The target is fatty acid binding protein 9: MLDPFLGTWKLVSSENFDNYLKELGMSFAARNVGGLAKPTVTISAKGEMFTIKTNGQNTEISFKLGEEFDETTADNREVKSIITLENGTLVHVQKWQGKETTIKRKIVDGKMMVVCSMNNVVSTRIYEKI

The starting design is an 85-residue helical minibinder: SEEEELMAEMEEAMEMLNQRLRNTIKTEEKPDPEELFRQLREFFRKLHEYIKEKGGSERNYREARRMRKQARRRLIRLLREKAAQ

Here is the predicted structure of the unmutated complex.
Amino acid sequence: MLDPFLGTWKLVSSENFDNYLKELGMSFAARNVGGLAKPTVTISAKGEMFTIKTNGQNTEISFKLGEEFDETTADNREVKSIITLENGTLVHVQKWQGKETTIKRKIVDGKMMVVCSMNNVVSTRIYEKI
Amino acid sequence: SEEEELMAEMEEAMEMLNQRLRNTIKTEEKPDPEELFRQLREFFRKLHEYIKEKGGSERNYREARRMRKQARRRLIRLLREKAAQ
């Protein structure tokens, strides 16, 4: 059930995200010019098609759960993505060039907790619905 | 060299920062000067920390100070030009 995720979310806390971005291979410029604003995220659905739009970075993905899709990330990686719902957690796996990162989203106490991991680097970001 | 590599990173960041500031001022009907100057100060604070983390030279620090002055002058010019439209 994705209904708890639907809506527009504002970032209210971020931990270790710079190190996660470094692990992804992002340059100082990419990490610090693009990250000056606190983005909002809009998650919506139309039938089986879901959309996650990150406002402020002008990125948008549309997908069906369980179906692999091509994604060009905000940091210009060309990845193969798959998003599944596992025990109430929205799990997004990106794979490229033999590398992998996982972005997990779940609702905890009415807030959206987003955990990004790559190798041994983990970032936790908290969003509140607006 | 490590100094030259860091200098290239700094130049890339400045190019991206200048482009972002131009785009923001161009697209916003009423840009907020205080917020833009705050963002500029925060960017250069982070740049200073990055130079320190990378073991940067006196030349790297001197160039960062020069870049800050240039970016501030450019922002002032862009805001003045926007207000004249």

The site is a largely nonpolar, mostly helical stretch of the target from Ser27 to Ala37. The binder's first helix lies against target Phe28, Ala29, Val33 and Leu36, while its second meets Phe28, Val33 and, outside that stretch, Lys22. All structures and effects on binding here are computed, and none has been tested experimentally. Each mutant is made from, and compared with, the best binder so far, called the parent sequence.

What happens on changing glutamate 12 to serine and leucine 17 to tryptophan? In the first helix, Glu12 rests on target Ala29, and Leu17 grazes target Val33 and Leu36.

Result: Predicted affinity is lower. Trp17 packs against Leu36, but Ser12 hardly reaches Ala29, and binder Phe43 loses contact with target Phe28. These losses may outweigh the gain.

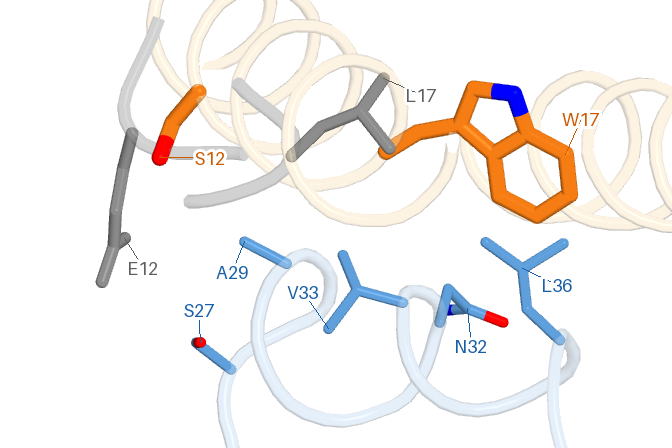
Glutamate 12 to serine and leucine 17 to tryptophan near target Ala29, Val33 and Leu36, with old side chains gray, new ones orange and target residues blue. The close-ups each come from a single predicted structure, whose polar contacts are dashed; the discussion ignores those that don't recur across predictions.

How about alanine 13 to glutamine with tyrosine 50 to threonine? Ala13 in the first helix touches target Phe28 and Ala29, and Tyr50 in the second also meets Phe28.

Result: The calculation strongly disfavors the pair and gives no reliable bound arrangement. Crowding at 13 or losing the ring at 50 could be responsible.

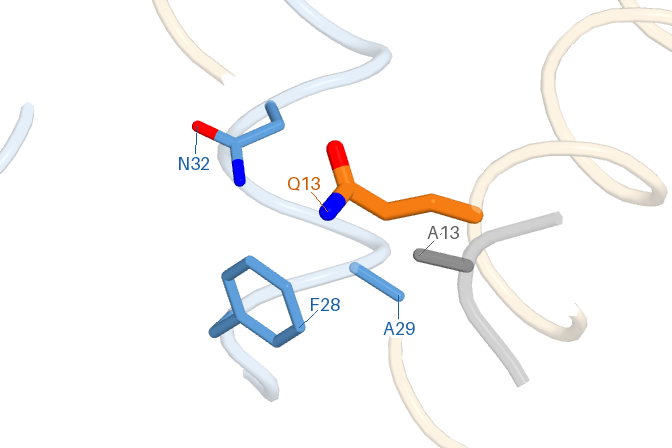
Alanine 13 to glutamine, beside target Phe28, Ala29 and Asn32.

What follows from methionine 16 to phenylalanine and glutamate 53 to tyrosine? Met16 in the first helix lies against target Ala29 and Val33, while Glu53 in the second forms a salt bridge with target Lys22.

Result: Predicted affinity decreases sharply, and the binder cannot be placed with confidence. A rigid ring may fit poorly where flexible methionine sits, and tyrosine cannot keep the charge pairing.

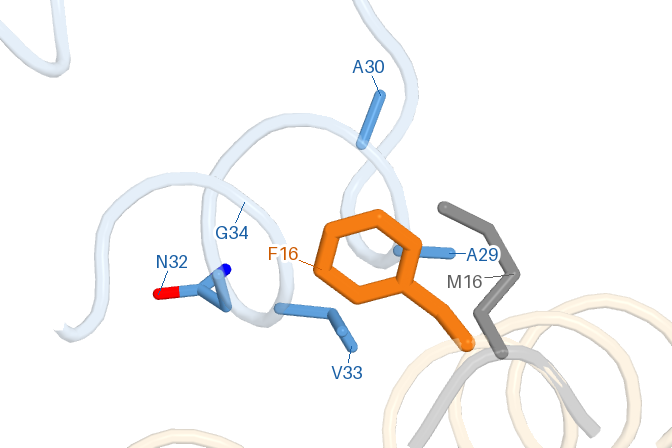
Methionine 16 to phenylalanine, overlaid on the parent's pose near target Ala29 and Val33.

And methionine 16 to tryptophan with tyrosine 50 to isoleucine? These replace side chains touching target Ala29 and Val33, and target Phe28, respectively.

Result: This mutant is expected to reduce affinity greatly. Its contacts are uncertain, but excess bulk at 16 and the missing ring at 50 are both plausible causes.

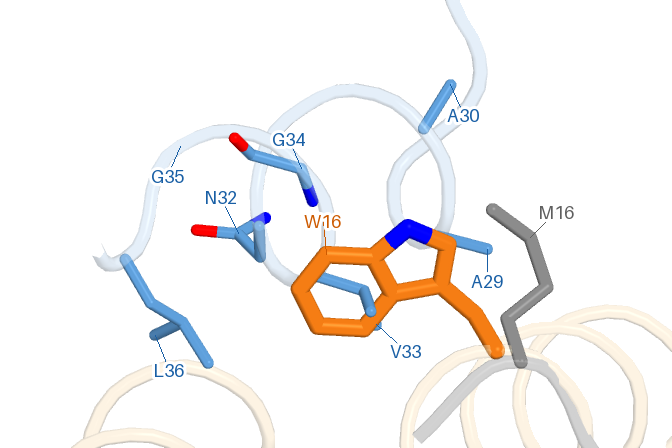
Methionine 16 to tryptophan, overlaid on the parent's pose near target Ala29, Val33 and Leu36.

What do tyrosine 50 to leucine and glutamate 53 to asparagine do? The original residues contact target Phe28 and Lys22, respectively.

Result: Predicted affinity decreases, with no dependable model of the complex. Leucine may be a poor substitute for a flat ring, or the lost salt bridge may matter.

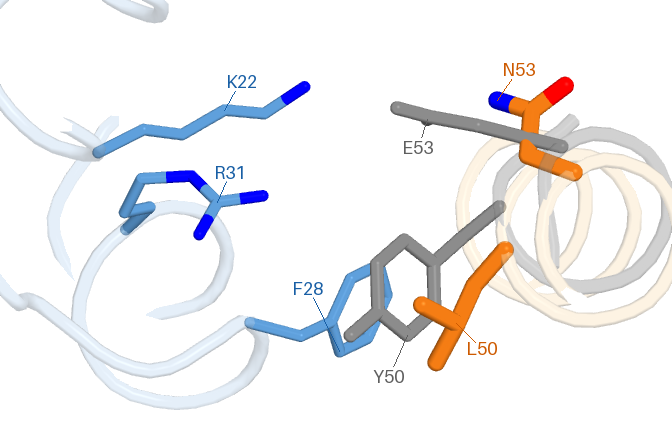
Tyrosine 50 to leucine and glutamate 53 to asparagine, with target Lys22, Phe28 and Arg31.

How does alanine 13 to asparagine fare with arginine 68 to leucine? Ala13 sits against target Phe28 and Ala29, whereas Arg68, in the third helix, has no steady target contact.

Result: Predicted affinity is much lower. No trustworthy placement emerges, so contacts cannot tell us which change is responsible.

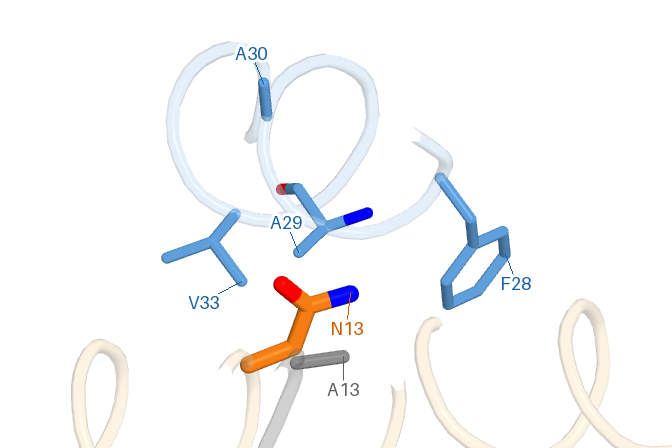
Alanine 13 to asparagine, overlaid on the parent's pose near target Phe28 and Ala29.

What about glutamate 12 to tryptophan and leucine 47 to tyrosine? Glu12 touches target Ala29, and Leu47, in the second helix, touches target Phe28.

Result: The pair is heavily disfavored by the calculation, leaving the binding geometry unresolved. Both changes add bulk, perhaps more than the interface can hold.

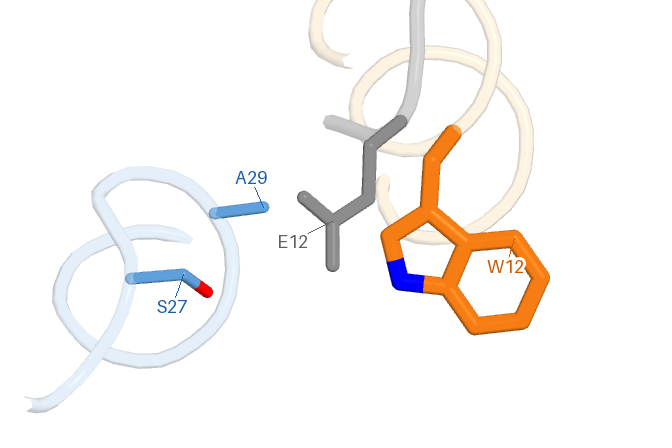
Glutamate 12 to tryptophan, beside target Ser27 and Ala29.

What does tyrosine 50 to histidine do alone? It changes the ring lying against target Phe28.

Result: Predicted affinity is about the same, so the starting design remains the parent sequence. His50 still meets Phe28, and binder Glu9 now does too. A smaller aromatic ring apparently suffices.

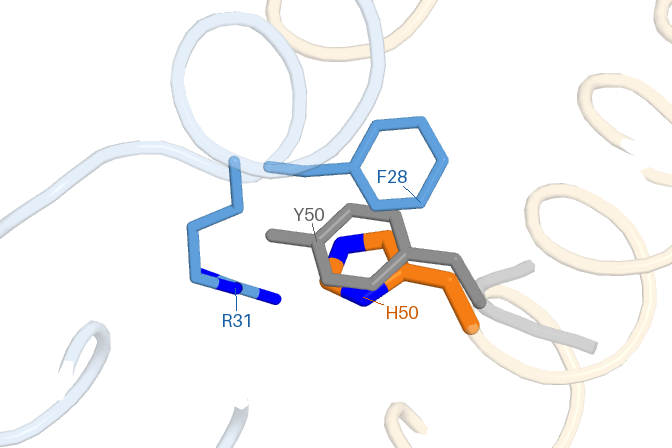
Tyrosine 50 to histidine, with target Phe28 and Arg31.

What comes of arginine 20 to tyrosine? From the first helix, Arg20 packs against target Val33 and Leu36 and hydrogen bonds to the Val33 backbone.

Result: Predicted affinity is higher, and this mutant becomes the parent sequence. Tyr20 loses the hydrogen bond but keeps both packing partners. An uncharged ring probably suits these nonpolar side chains better than arginine, whose charge is costly to shield from water.

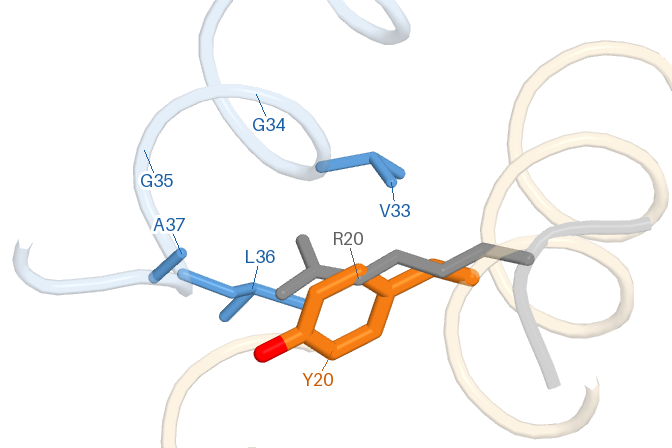
Arginine 20 to tyrosine, near target Val33, Leu36 and Ala37.

How does leucine 17 to methionine compare? Leu17 only brushes target Val33 and Leu36.

Result: The calculation shows no clear preference, and the change is not kept. Met17 packs against both residues, so closer contact alone need not raise predicted affinity.

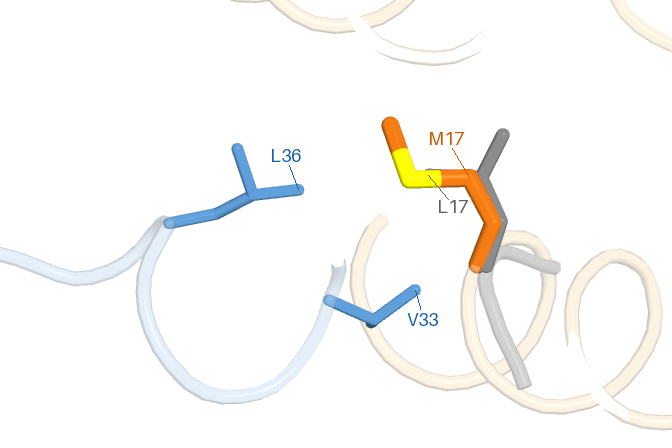
Leucine 17 to methionine, beside target Val33 and Leu36.

What if alanine 13 to asparagine accompanies tyrosine 50 to histidine? Both original residues touch target Phe28, and Ala13 also touches target Ala29.

Result: Predicted affinity increases, and both changes are carried forward. Asn13 hydrogen bonds to target Asn32 and the Ala29 backbone, while His50 stays against Phe28. Binder Glu42 and Phe43 gain contact with target Leu36, and a backbone hydrogen bond joins Phe43 to Asn32, although binder Met16 leaves target Val33.

The new hydrogen bonds may explain the gain, but neither change is isolated in this parent. Asn13 also appears in a strongly disfavored mutant above, so its surroundings seem to matter.

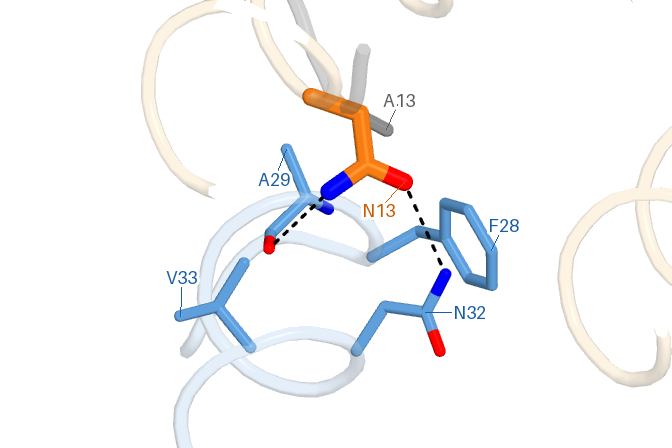
Alanine 13 to asparagine, with target Phe28, Ala29 and Asn32.

What is the effect of glutamate 42 to arginine? This reverses the charge of a second-helix residue resting on target Leu36.

Result: Predicted affinity is essentially unchanged, and the parent sequence stays. Arg42 scarcely reaches Leu36, and binder Lys46 loses contact with target Asn32. Meanwhile, binder Met16 regains target Val33, and binder Arg38 no longer sits near the similarly charged target Lys38. These effects may cancel.

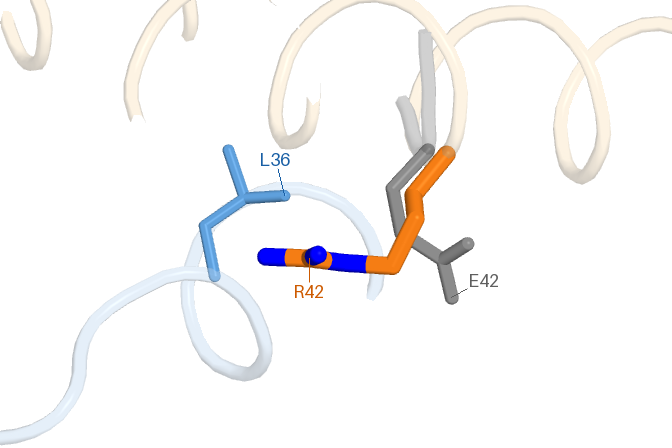
Glutamate 42 to arginine, beside target Leu36.

How do glutamate 29 to proline and phenylalanine 43 to valine fare? Binder Glu29 lies in a loop without steady target contact. Phe43, in the second helix, touches target Asn32, Val33 and Leu36 and has a backbone hydrogen bond with Asn32.

Result: The pair is favored by the calculation and enters the parent sequence. Val43 keeps the hydrogen bond and the Leu36 contact, while Pro29 has no steady target partner. Binder Glu12 gains a hydrogen bond to target Ser27, Met16 regains target Val33, and Arg38 is no longer near target Lys38. Binder Asn13 loses its hydrogen bond to target Ala29, and Glu42 its contact with Leu36. Valine may let the helices settle differently, or proline may stiffen the loop, but their effects cannot be separated.

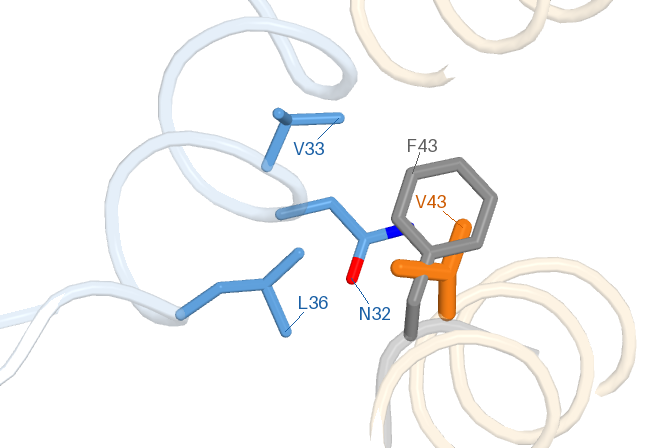
Phenylalanine 43 to valine, with target Asn32, Val33 and Leu36.

What happens with glutamate 12 to tryptophan and lysine 46 to tyrosine? Glu12 hydrogen bonds to target Ser27 and touches Ala29, while Lys46, in the second helix, lies against target Asn32.

Result: Predicted affinity is far lower, and the complex cannot be modeled reliably. Both mutants containing Trp12 fare badly, suggesting a poor fit there, though each carries a second change.

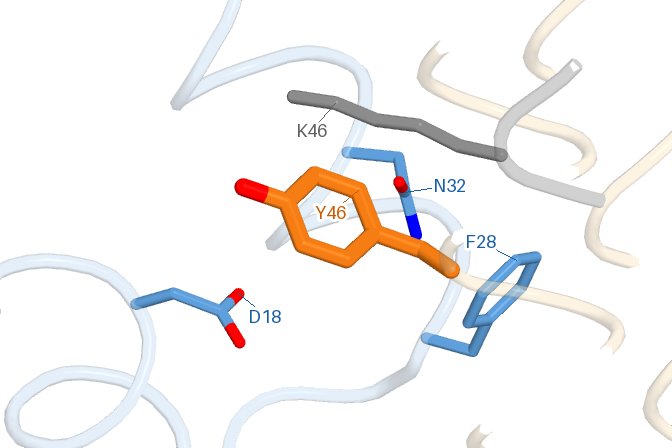
Lysine 46 to tyrosine, near target Asp18, Phe28 and Asn32.

And lysine 69 to arginine? This third-helix residue makes no persistent contact with the target.

Result: Predicted affinity holds about level, and the change is not kept. Arg69 preserves the charge and likewise has no steady contact, which probably explains the outcome.

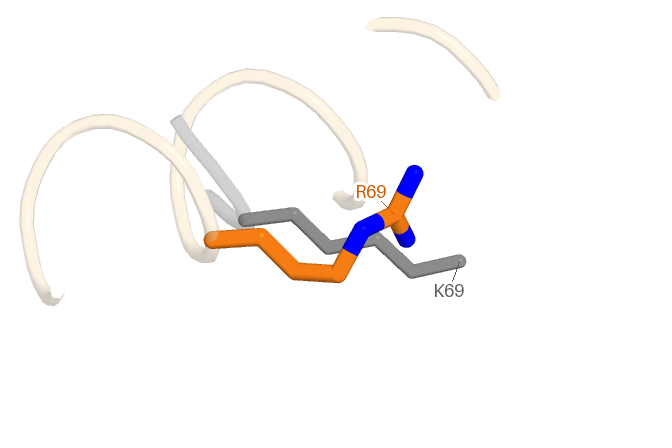
Lysine 69 to arginine, with no target residue close enough to draw.

What follows from leucine 47 to isoleucine and histidine 50 to phenylalanine? Both original side chains lie against target Phe28.

Result: The changes are expected to reduce affinity and are dropped. Both new residues still meet Phe28, so the contacts do not explain the loss.

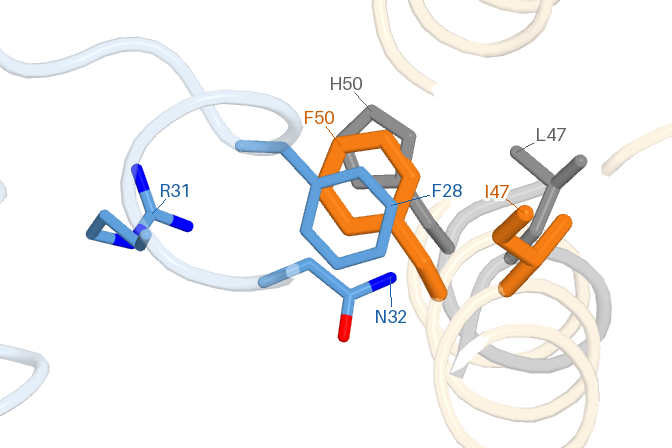
Leucine 47 to isoleucine and histidine 50 to phenylalanine, with target Phe28, Arg31 and Asn32.

The best design carries Asn13, Tyr20, Pro29, Val43 and His50, and its predicted affinity is far higher than the starting design's: SEEEELMAEMEENMEMLNQYLRNTIKTEPKPDPEELFRQLREVFRKLHEHIKEKGGSERNYREARRMRKQARRRLIRLLREKAAQ

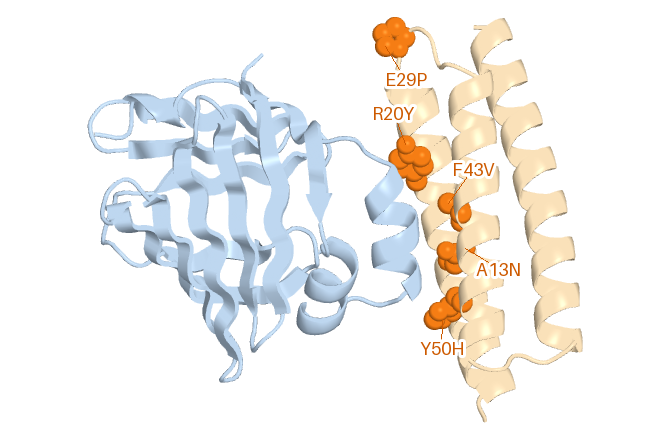
The final complex, with the target pale blue, the binder pale orange and side chains that differ from the start as orange spheres.

Against this target, the predictions favor covering Phe28, Ala29, Val33 and Leu36 while offering hydrogen bonds to Ser27 and Asn32. In the confidently modeled final interface, the binder's first helix supplies flexible, nonpolar Met16 over target Ala29, Ala30 and Val33, and aromatic Tyr20 over Val33 and Leu36. Its polar Glu12 and Asn13 hydrogen bond to target Ser27 and Asn32, respectively. From the second helix, Gln39 and compact Val43 meet target Leu36, Val43 and Lys46 engage target Asn32, and Leu47 and the small His50 ring cover target Phe28.

The predictions argue against large rings at binder positions 12, 16, 46 and 47, nonaromatic residues at 50, and replacing Glu53, although each of these cautions rests on paired changes.